Side-chain changes in a minibinder designed against a Paenibacillus Knr4/Smi1-like protein

The target was a Knr4/Smi1-like domain-containing protein from an unclassified Paenibacillus.

Target sequence: MVTWTTDYDEADIENVKMVEERLAIHFPQDYLNYTIKYQGGYPSPSNIMVDGRGSIQFICLLTFLAFDEFDILEKYNSVKKHIPSGLVPFGLGEDEHLFCFDYRSGSKPSVSLCKSDSDSGIEEVHVCNSFSELICKFY

Starting binder, the initial reference: GRPLRLANLAELRATYLRFLEEAEKVPEEPQREKAQRTAVDAQKVHNKYRAAIEANAPDEDFQFYLRAFGTLVPRFQRVMAQ

This is the structural model for those sequences.
């Protein structure tokens, strides 16, 4: 059972639409069902076992137009030169990892974990096939 | 153009300063905290608009920030009506 705690207000639906329009994507509904209420929030338990990376802590969901370091658009713009096209960050992980929706295979995104490493380029690994599946992986 | 953008910036500034002042006068939590967060969000959008002017950003950025600021006005009104 995962519980979420957030210090942010619920997301305004119009702000979600503005972010989707700016990024030219549609966020998956299972993610929206959680993130509108819990944007910027953190889960308990928060660890995820990721093949090839071991246990990684999920720190928080990113936010919709809070215009801070956890804002989806601010984060996307800061990393877009360093991640593959088609990946959109939605969560922050420990050690500067980013949980991203991967739209490269279509409109229903899978979840990938990215870390931008200046010496070796971008490290990316597949985590699971949906936000709902990700929630089931917390331990 | 630049004159309209500066006029819009002045209006955004006047609005967020009014929000900050009104929020500070709210006597009880959690209403005061909610009003303050909304006012700070408005300040952040104003600051983004100003930075866009300084960077000579495309028109799309100005329209985006005005739209974002526009969502904060009714939110502030709802908080203050609590």
């Amino acid at each position: 059972m995962v519980t979420w705690t957030t210090d942010y207000d619920e997301a305004d639906i119009e702000n979600v639409k503005m972010v989707e329009e700016r990024l030219a994507i549609h966020f998956p509904q299972d993610y929206l069902n959680y993130t509108i209420k819990y944007q910027g929030g953190y889960p308990s338990p928060s660890n995820i076992m990721v093949d090839g990376r071991g246990s990684i802590q999920f720190i928080c969901l990113l936010t919709f137009l809070a215009f801070d370091e956890f804002d989806i658009l601010e984060k996307y713009n800061s990393v877009k030169k360093h991640i593959p096209s088609g990946l959109v960050p939605f969560g922050l992980g420990e050690d500067e990892h980013l949980f991203c929706f991967d739209y490269r295979s279509g409109s229903k995104p899978s979840v990938s974990l990215c870390k931008s490493d200046s010496d070796s380029g971008i490290e990316e690994v597949h985590v699971c096939n949906s936000f709902s599946e990700l929630i089931c992986k917390f331990y | 153009g630049r004159p309209l953008r500066l006029a819009n910036l002045a209006e955004l500034r006047a609005t967020y300063l009014r929000f900050l002042e009104e929020a500070e006068k709210v006597p009880e939590e959690p209403q005061r905290e909610k009003a303050q967060r909304t006012a700070v969000d408005a300040q952040k959008v104003h600051n983004k608009y100003r930075a866009a002017i300084e960077a000579n950003a495309p028109d799309e950025d100005f329209q985006f920030y005005l739209r974002a600021f526009g969502t904060l006005v009714p939110r502030f009104q709802r908080v203050m009506a609590q």

All structures and outcomes described here were computed predictions, and none was measured in a laboratory.

The first mutant combined Lys44Trp in the binder's second helix with Ala68Ile in its third, and the modelled interface deteriorated. Both original residues had rested against target Phe67, and the lysine had also donated a hydrogen bond to the backbone of target Ala66. The mutant could not be placed reliably on the target. Larger side chains may have crowded the phenyl ring, although neither change was tested alone.

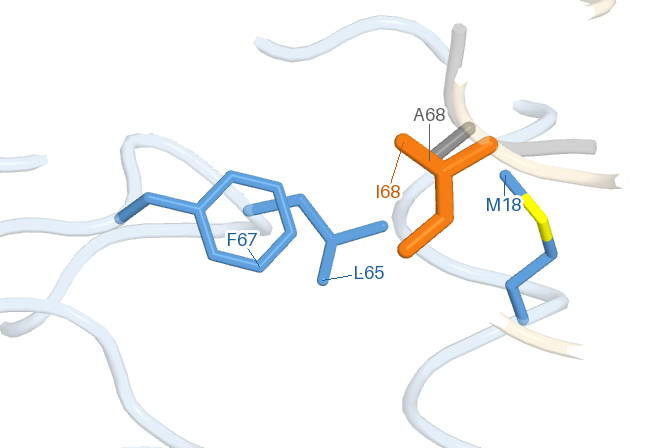
Ala68Ile near target Met18, Leu65 and Phe67, with the old side chain in gray, the new one in orange and target residues in blue. In every panel, a dashed line is a polar contact in that particular model; the description keeps to bonds found in a majority of the models.

With Lys48His and Phe64Ile, the modelled interface deteriorated sharply, and no dependable binding arrangement emerged. Binder Lys48 had lain against target Phe67 while forming a salt bridge with Glu74. Binder Phe64, in the third helix, had packed against target Met18, Arg22, Leu65 and Leu73. Histidine is shorter than lysine and mostly uncharged, and isoleucine lacks a broad aromatic face, so either change could have been responsible.

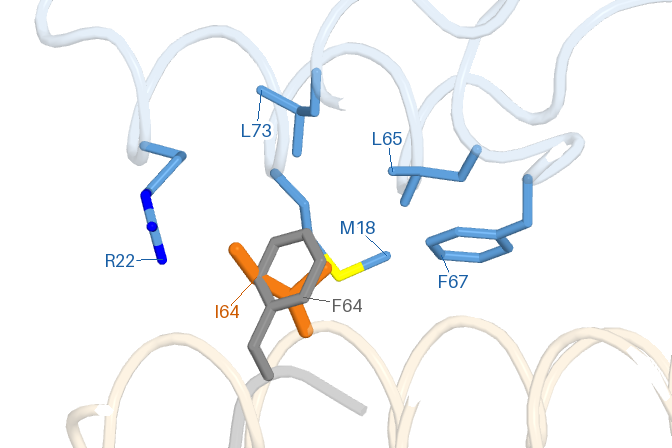
Phe64Ile with target Met18, Arg22, Leu65, Phe67 and Leu73.

Ala7Glu together with Arg37Lys left the modelled interface essentially unchanged. Position 7, in the binder's first helix, made no lasting contact with the target as either residue. In the second helix, Arg37 had formed a salt bridge with target Asp9, which lysine did not maintain. That pairing therefore seemed dispensable, at least while a positive charge remained. The reference was retained.

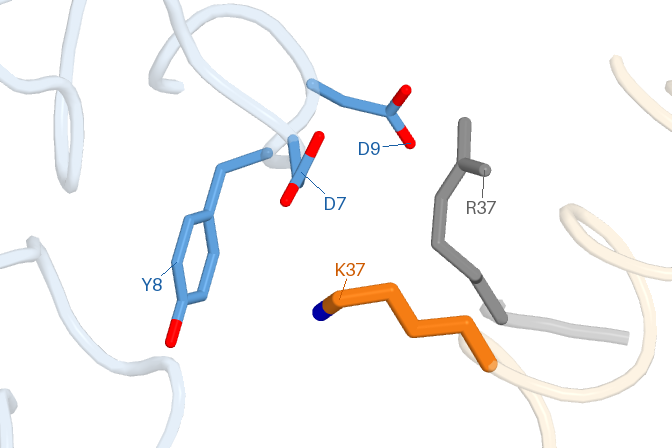
Arg37Lys beside target Asp7, Tyr8 and Asp9.

The single change Val45Phe caused the modelled interface to deteriorate. Valine at this position in the binder's second helix had packed against target Phe67, whereas the mutant had no trustworthy placement. Although two aromatic rings can pair favorably, they need room to do so, and the target's ring probably already filled the available space.

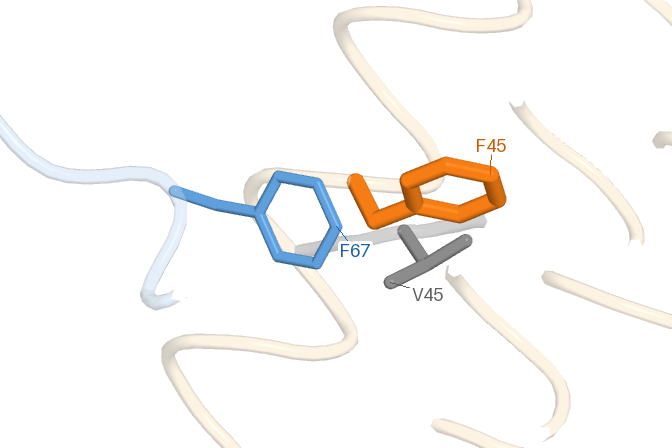
Val45Phe next to target Phe67.

The modelled interface also deteriorated with Ala68Thr and Arg75His, both in the binder's third helix. Thr68 preserved the alanine's contact with target Phe67 and additionally reached Leu65, while position 75 only grazed target Asp9 before and after. The added contact thus did not make a better design. A hydroxyl among nonpolar groups may have been costly, as may the loss of positive charge near an acidic part of the target.

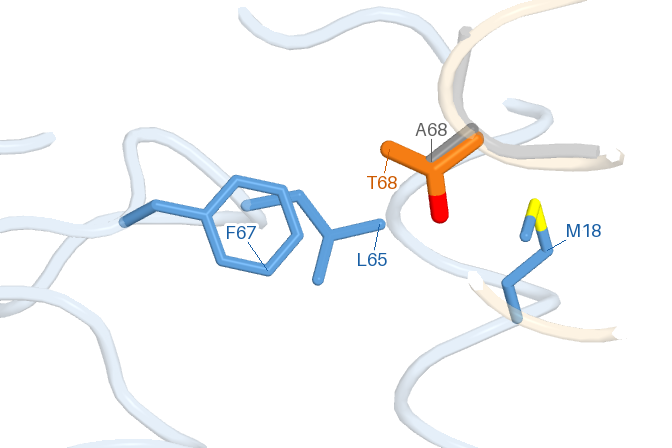
Ala68Thr with target Met18, Leu65 and Phe67.

A mutant carrying Val26Ile and Val45Ala improved the modelled interface and became the reference. Binder residue 26, in a loop, had no persistent target contact in either form. Ala45 still packed against target Phe67, as the larger valine had. Together with the Val45Phe result, this suggested that a small side chain let the target's ring settle against the second helix, though a contribution from Ile26 could not be excluded.

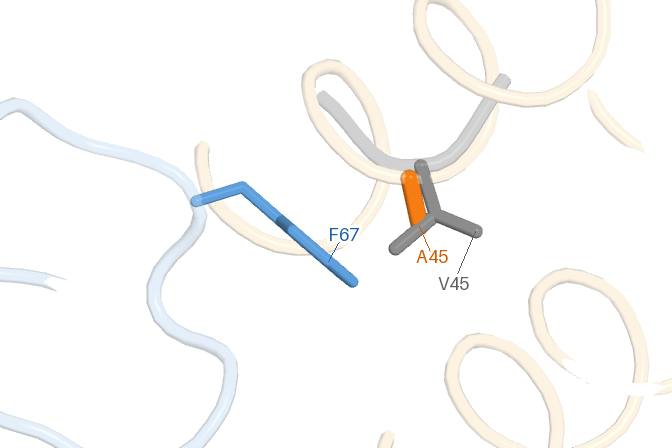
Val45Ala next to target Phe67.

When Glu60Asp and Phe64Trp were introduced into the third helix of this reference, the modelled interface deteriorated. Asp60 gave up the glutamate's marginal contact with target Arg22. Trp64 met the same target residues as phenylalanine had (Met18, Arg22, Leu65 and Leu73), and binder Arg78 gained a salt bridge with target Asp12. However, binder Lys48, Tyr65 and Ala68 all lost their packing against target Phe67. The larger indole may have shifted the binder away from that ring.

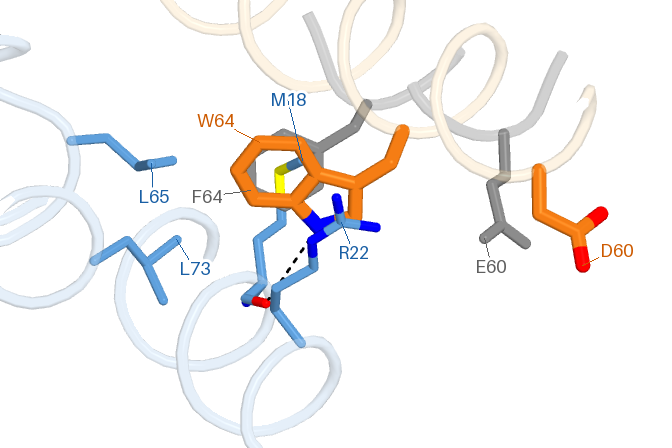
Phe64Trp and Glu60Asp with target Met18, Arg22, Leu65 and Leu73.

Arg37Met and Lys48Tyr produced a large deterioration in the modelled interface, leaving the binder's position uncertain. These changes in the second helix removed the positive charges that had paired with target Asp9 and Glu74, respectively. Tyrosine also put a rigid ring where the flexible lysine chain had lain along target Phe67. Lost charge pairing and crowding were both plausible causes.

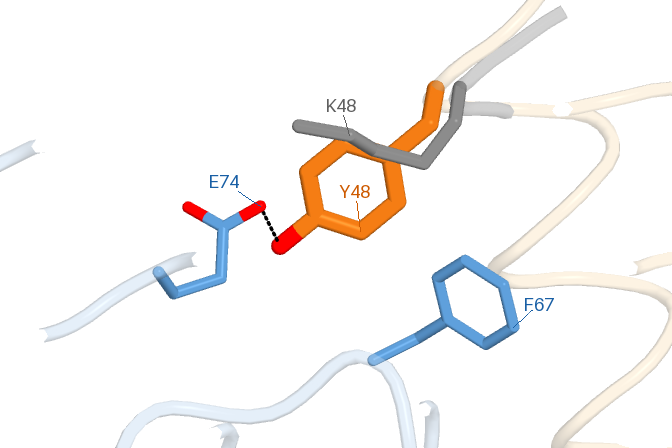
Lys48Tyr with target Phe67 and Glu74.

For Lys34Leu with Asp61Asn, the modelled interface deteriorated markedly. Position 34, in the binder's second helix, brushed target Asp9 as either residue. In the third helix, the salt bridge from Asp61 to target Arg22 became a hydrogen bond from neutral asparagine. The geometry was thus similar, but each change removed a charge opposite to that of its target neighbor, which may explain the size of the effect.

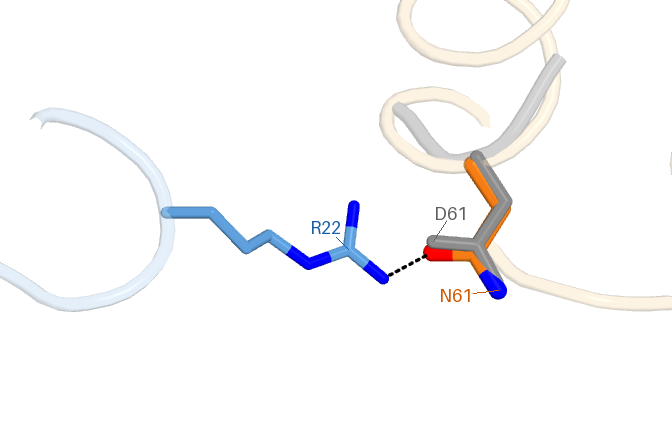
Asp61Asn facing target Arg22.

Lys44Arg on its own improved the modelled interface and was carried forward. In the reference of that stage, this lysine in the binder's second helix only packed against target Phe67. Arginine kept that contact and extended to target Asp68. Its longer side chain and flat, positively charged guanidinium group appeared well suited to an aromatic residue followed by an acidic one.

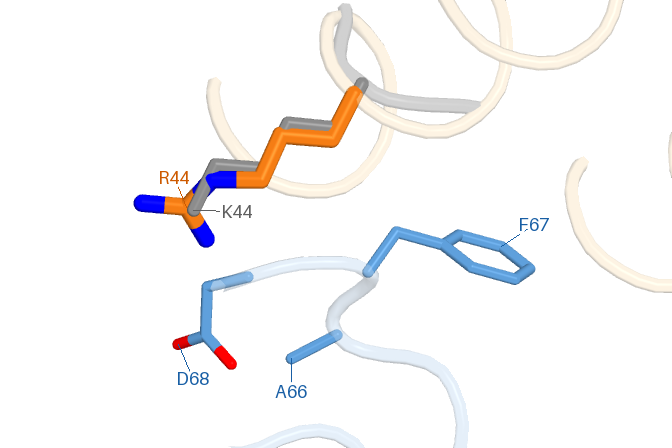
Lys44Arg with target Ala66, Phe67 and Asp68.

Combining Arg37Ile with Glu60Arg made the modelled interface deteriorate substantially. Binder residue 37 lost its salt bridge with target Asp9 and, as isoleucine, only skimmed target Asp7. At binder position 60, a glutamate at the fringe of target Arg22 gave way to a positive charge close to that arginine. Repulsion probably added to the loss of attraction, but the two effects were not separated.

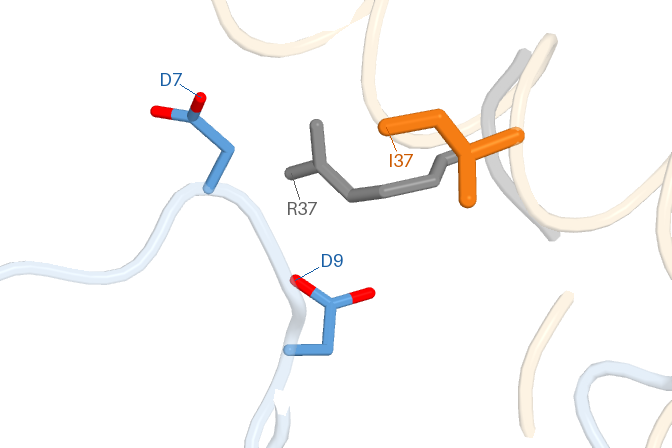
Arg37Ile near target Asp7 and Asp9.

Glu28Asn and Asp41Thr together improved the modelled interface greatly, and this mutant became the reference. Loop residue 28 of the binder had no stable target contact before or after. In the second helix, Asp41 had scarcely reached target Ala66, whereas Thr41 packed against it. Binder Arg44 also gained a hydrogen bond to the backbone of target Ala66, and binder Lys34 came to rest on target Asp9. Replacing a carboxylate with a neutral group may have let the helix sit closer to the target loop, although both changes removed negative charge and either could have helped.

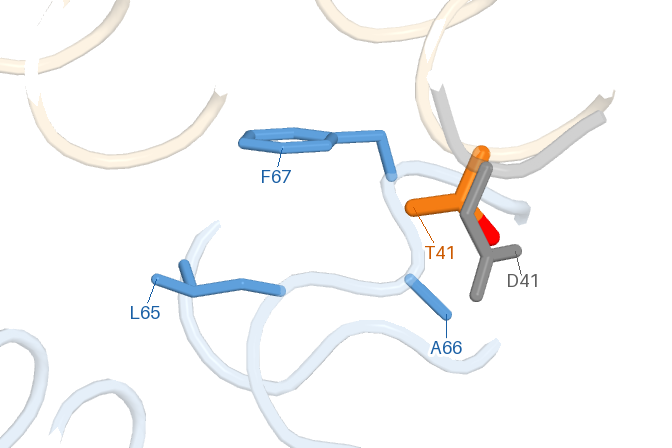
Asp41Thr with target Leu65, Ala66 and Phe67.

There was no appreciable shift in the modelled interface with Tyr49Leu and Phe62Lys, which were not adopted. These positions, in the binder's second and third helices, did not engage the target with either the old or the new side chains. Their aromatic rings appeared unnecessary for the predicted interaction.

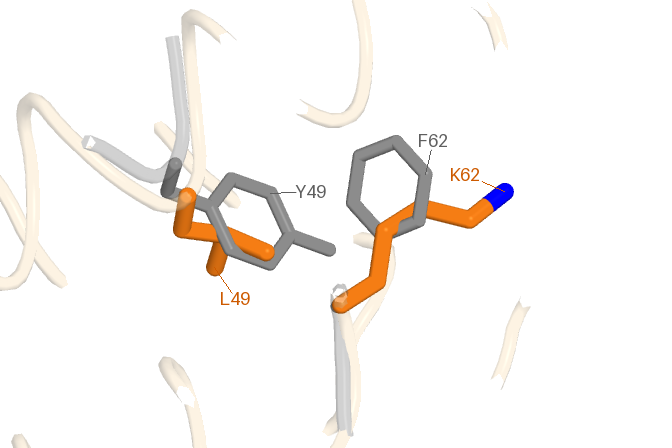
Tyr49Leu and Phe62Lys, with no target residue near enough to be drawn.

Leu72Asp, in the binder's third helix, led to a deterioration of the modelled interface. Neither side chain made sustained contact with the target, and neighboring binder Thr71 actually gained packing against target Asn15. The contacts did not explain the result. One possibility was that leucine supported the binder's own helical packing in a way that a charged aspartate could not.

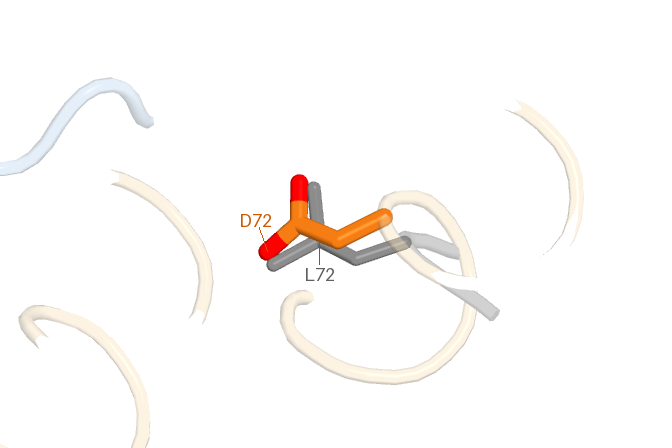
Leu72Asp, with no target residue within drawing range.

The modelled interface held steady with Pro74Asp. This position in the binder's third helix had no regular target partner as either residue, although binder Arg78, a turn further along, gained a salt bridge with target Asp12. Neither that pairing nor the removal of a proline from the helix brought a clear benefit, and the reference stood.

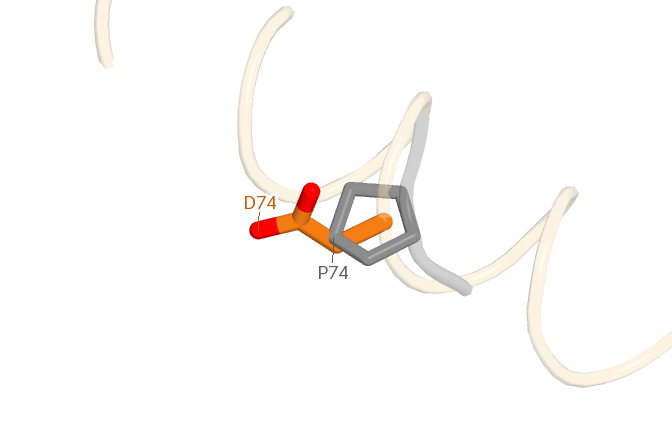
Pro74Asp, with no target residue close enough to be shown.

Pairing Thr41Asn with Pro74Asp likewise left the modelled interface at about the level of the reference. Binder Asn41 still packed against target Ala66 and added hydrogen bonds to the backbone of target Leu65 and Ala66. Binder Phe64 gained contact with target Phe67, and binder Arg78 again paired with target Asp12, while Asp74 remained without a partner. Since Pro74Asp alone had been neutral, asparagine seemed about as suitable as threonine, perhaps because its new hydrogen bonds merely replaced those to water. Neither change was kept.

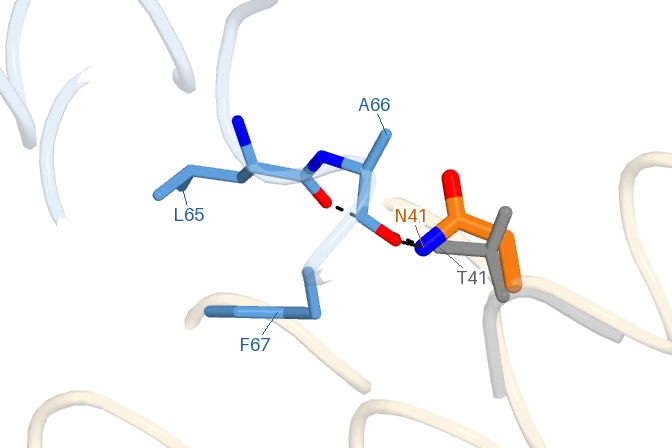
Thr41Asn with target Leu65, Ala66 and Phe67.

Pro3Leu and Lys25Leu, in the binder's first helix, made little difference to the modelled interface and were not retained. Neither position had a consistent contact with the target, and the new hydrophobic side chains found none.

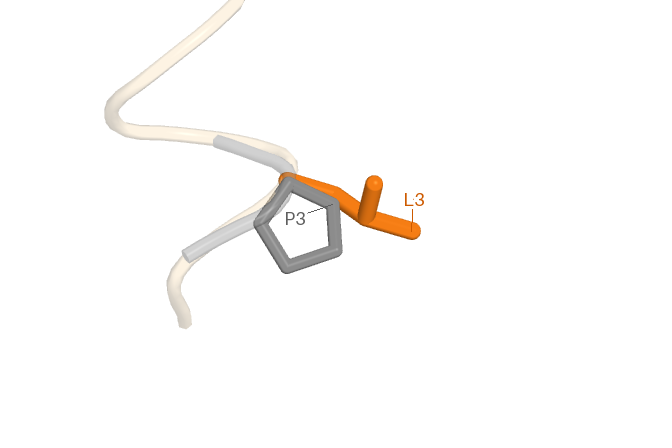
Pro3Leu, with no target residue near enough to appear.

After Val40Ala, the modelled interface was much as before. Neither valine nor alanine at this position in the binder's second helix held a contact with the target. Binder Arg44, one turn away, lost the salt bridge it made with target Asp68 in the reference, suggesting that this pairing was not by itself decisive. Val40 was kept.

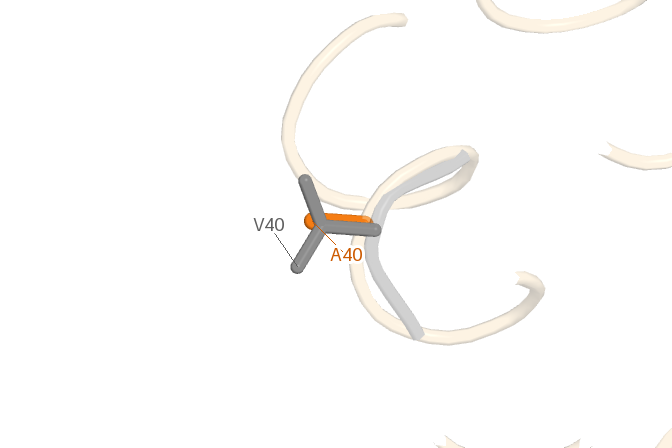
Val40Ala, with no target residue close enough to be drawn.

With Arg44Gln, the modelled interface deteriorated. Binder Arg44 had hydrogen-bonded to the backbone of target Ala66, packed against Phe67 and Asp68, and formed a salt bridge with the latter. Glutamine retained only the contact with Phe67. As with the earlier lysine, the comparison suggested that arginine's reach and guanidinium group allowed it to engage more of this target loop.

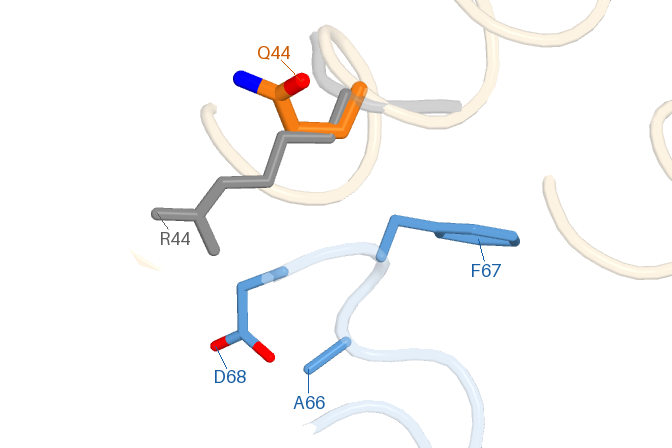
Arg44Gln with target Ala66, Phe67 and Asp68.

The best design overall was the reference established by Glu28Asn and Asp41Thr, which also carried Val26Ile, Val45Ala and Lys44Arg. Its interface was predicted with confidence and was greatly improved over that of the starting binder.

Final binder: GRPLRLANLAELRATYLRFLEEAEKIPNEPQREKAQRTAVTAQRAHNKYRAAIEANAPDEDFQFYLRAFGTLVPRFQRVMAQ

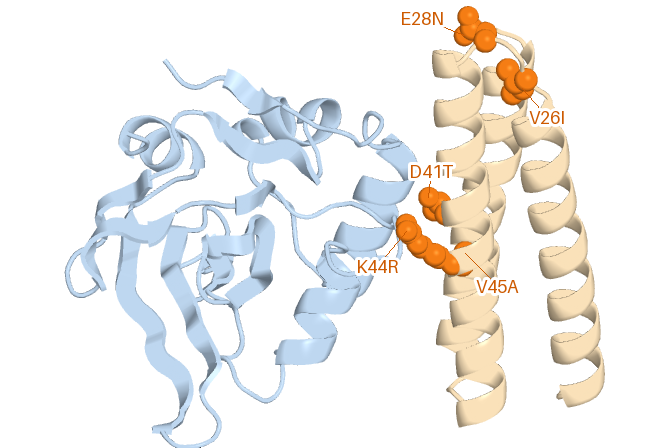
The final complex, with the target in pale blue, the binder in pale orange and side chains that differ from the start as orange spheres.

Overall, the predictions favored a binder whose second and third helices enclosed target Phe67 without crowding it. Binder Arg44, Ala45, Lys48, Tyr65 and Ala68 surrounded that ring, and the best results came with alanine at 45 and 68. Along the same target loop, the predictions favored arginine over lysine or glutamine at binder position 44, and a compact neutral residue, threonine or asparagine, at 41. Phenylalanine at binder position 64 covered target Met18, Arg22, Leu65 and Leu73, and mutants with isoleucine or tryptophan there fared worse, though each carried another change.

Around this core, the favored design matched the target's charges. Binder Lys34 and Arg37 faced target Asp9, Lys48 paired with target Glu74, and Asp61 with target Arg22. Binder Arg67 and Arg75 formed salt bridges with target Glu21 and Asp12, respectively, while binder Thr71 packed against target Glu14 and hydrogen-bonded to Asn15, although these contacts were little tested. The predictions argued against bulk beside target Phe67, against aspartate in place of binder Leu72 and, on the evidence of paired changes, against neutralizing the charged partners or placing a positive charge near target Arg22. Additional contacts alone were no assurance of a better modelled interface.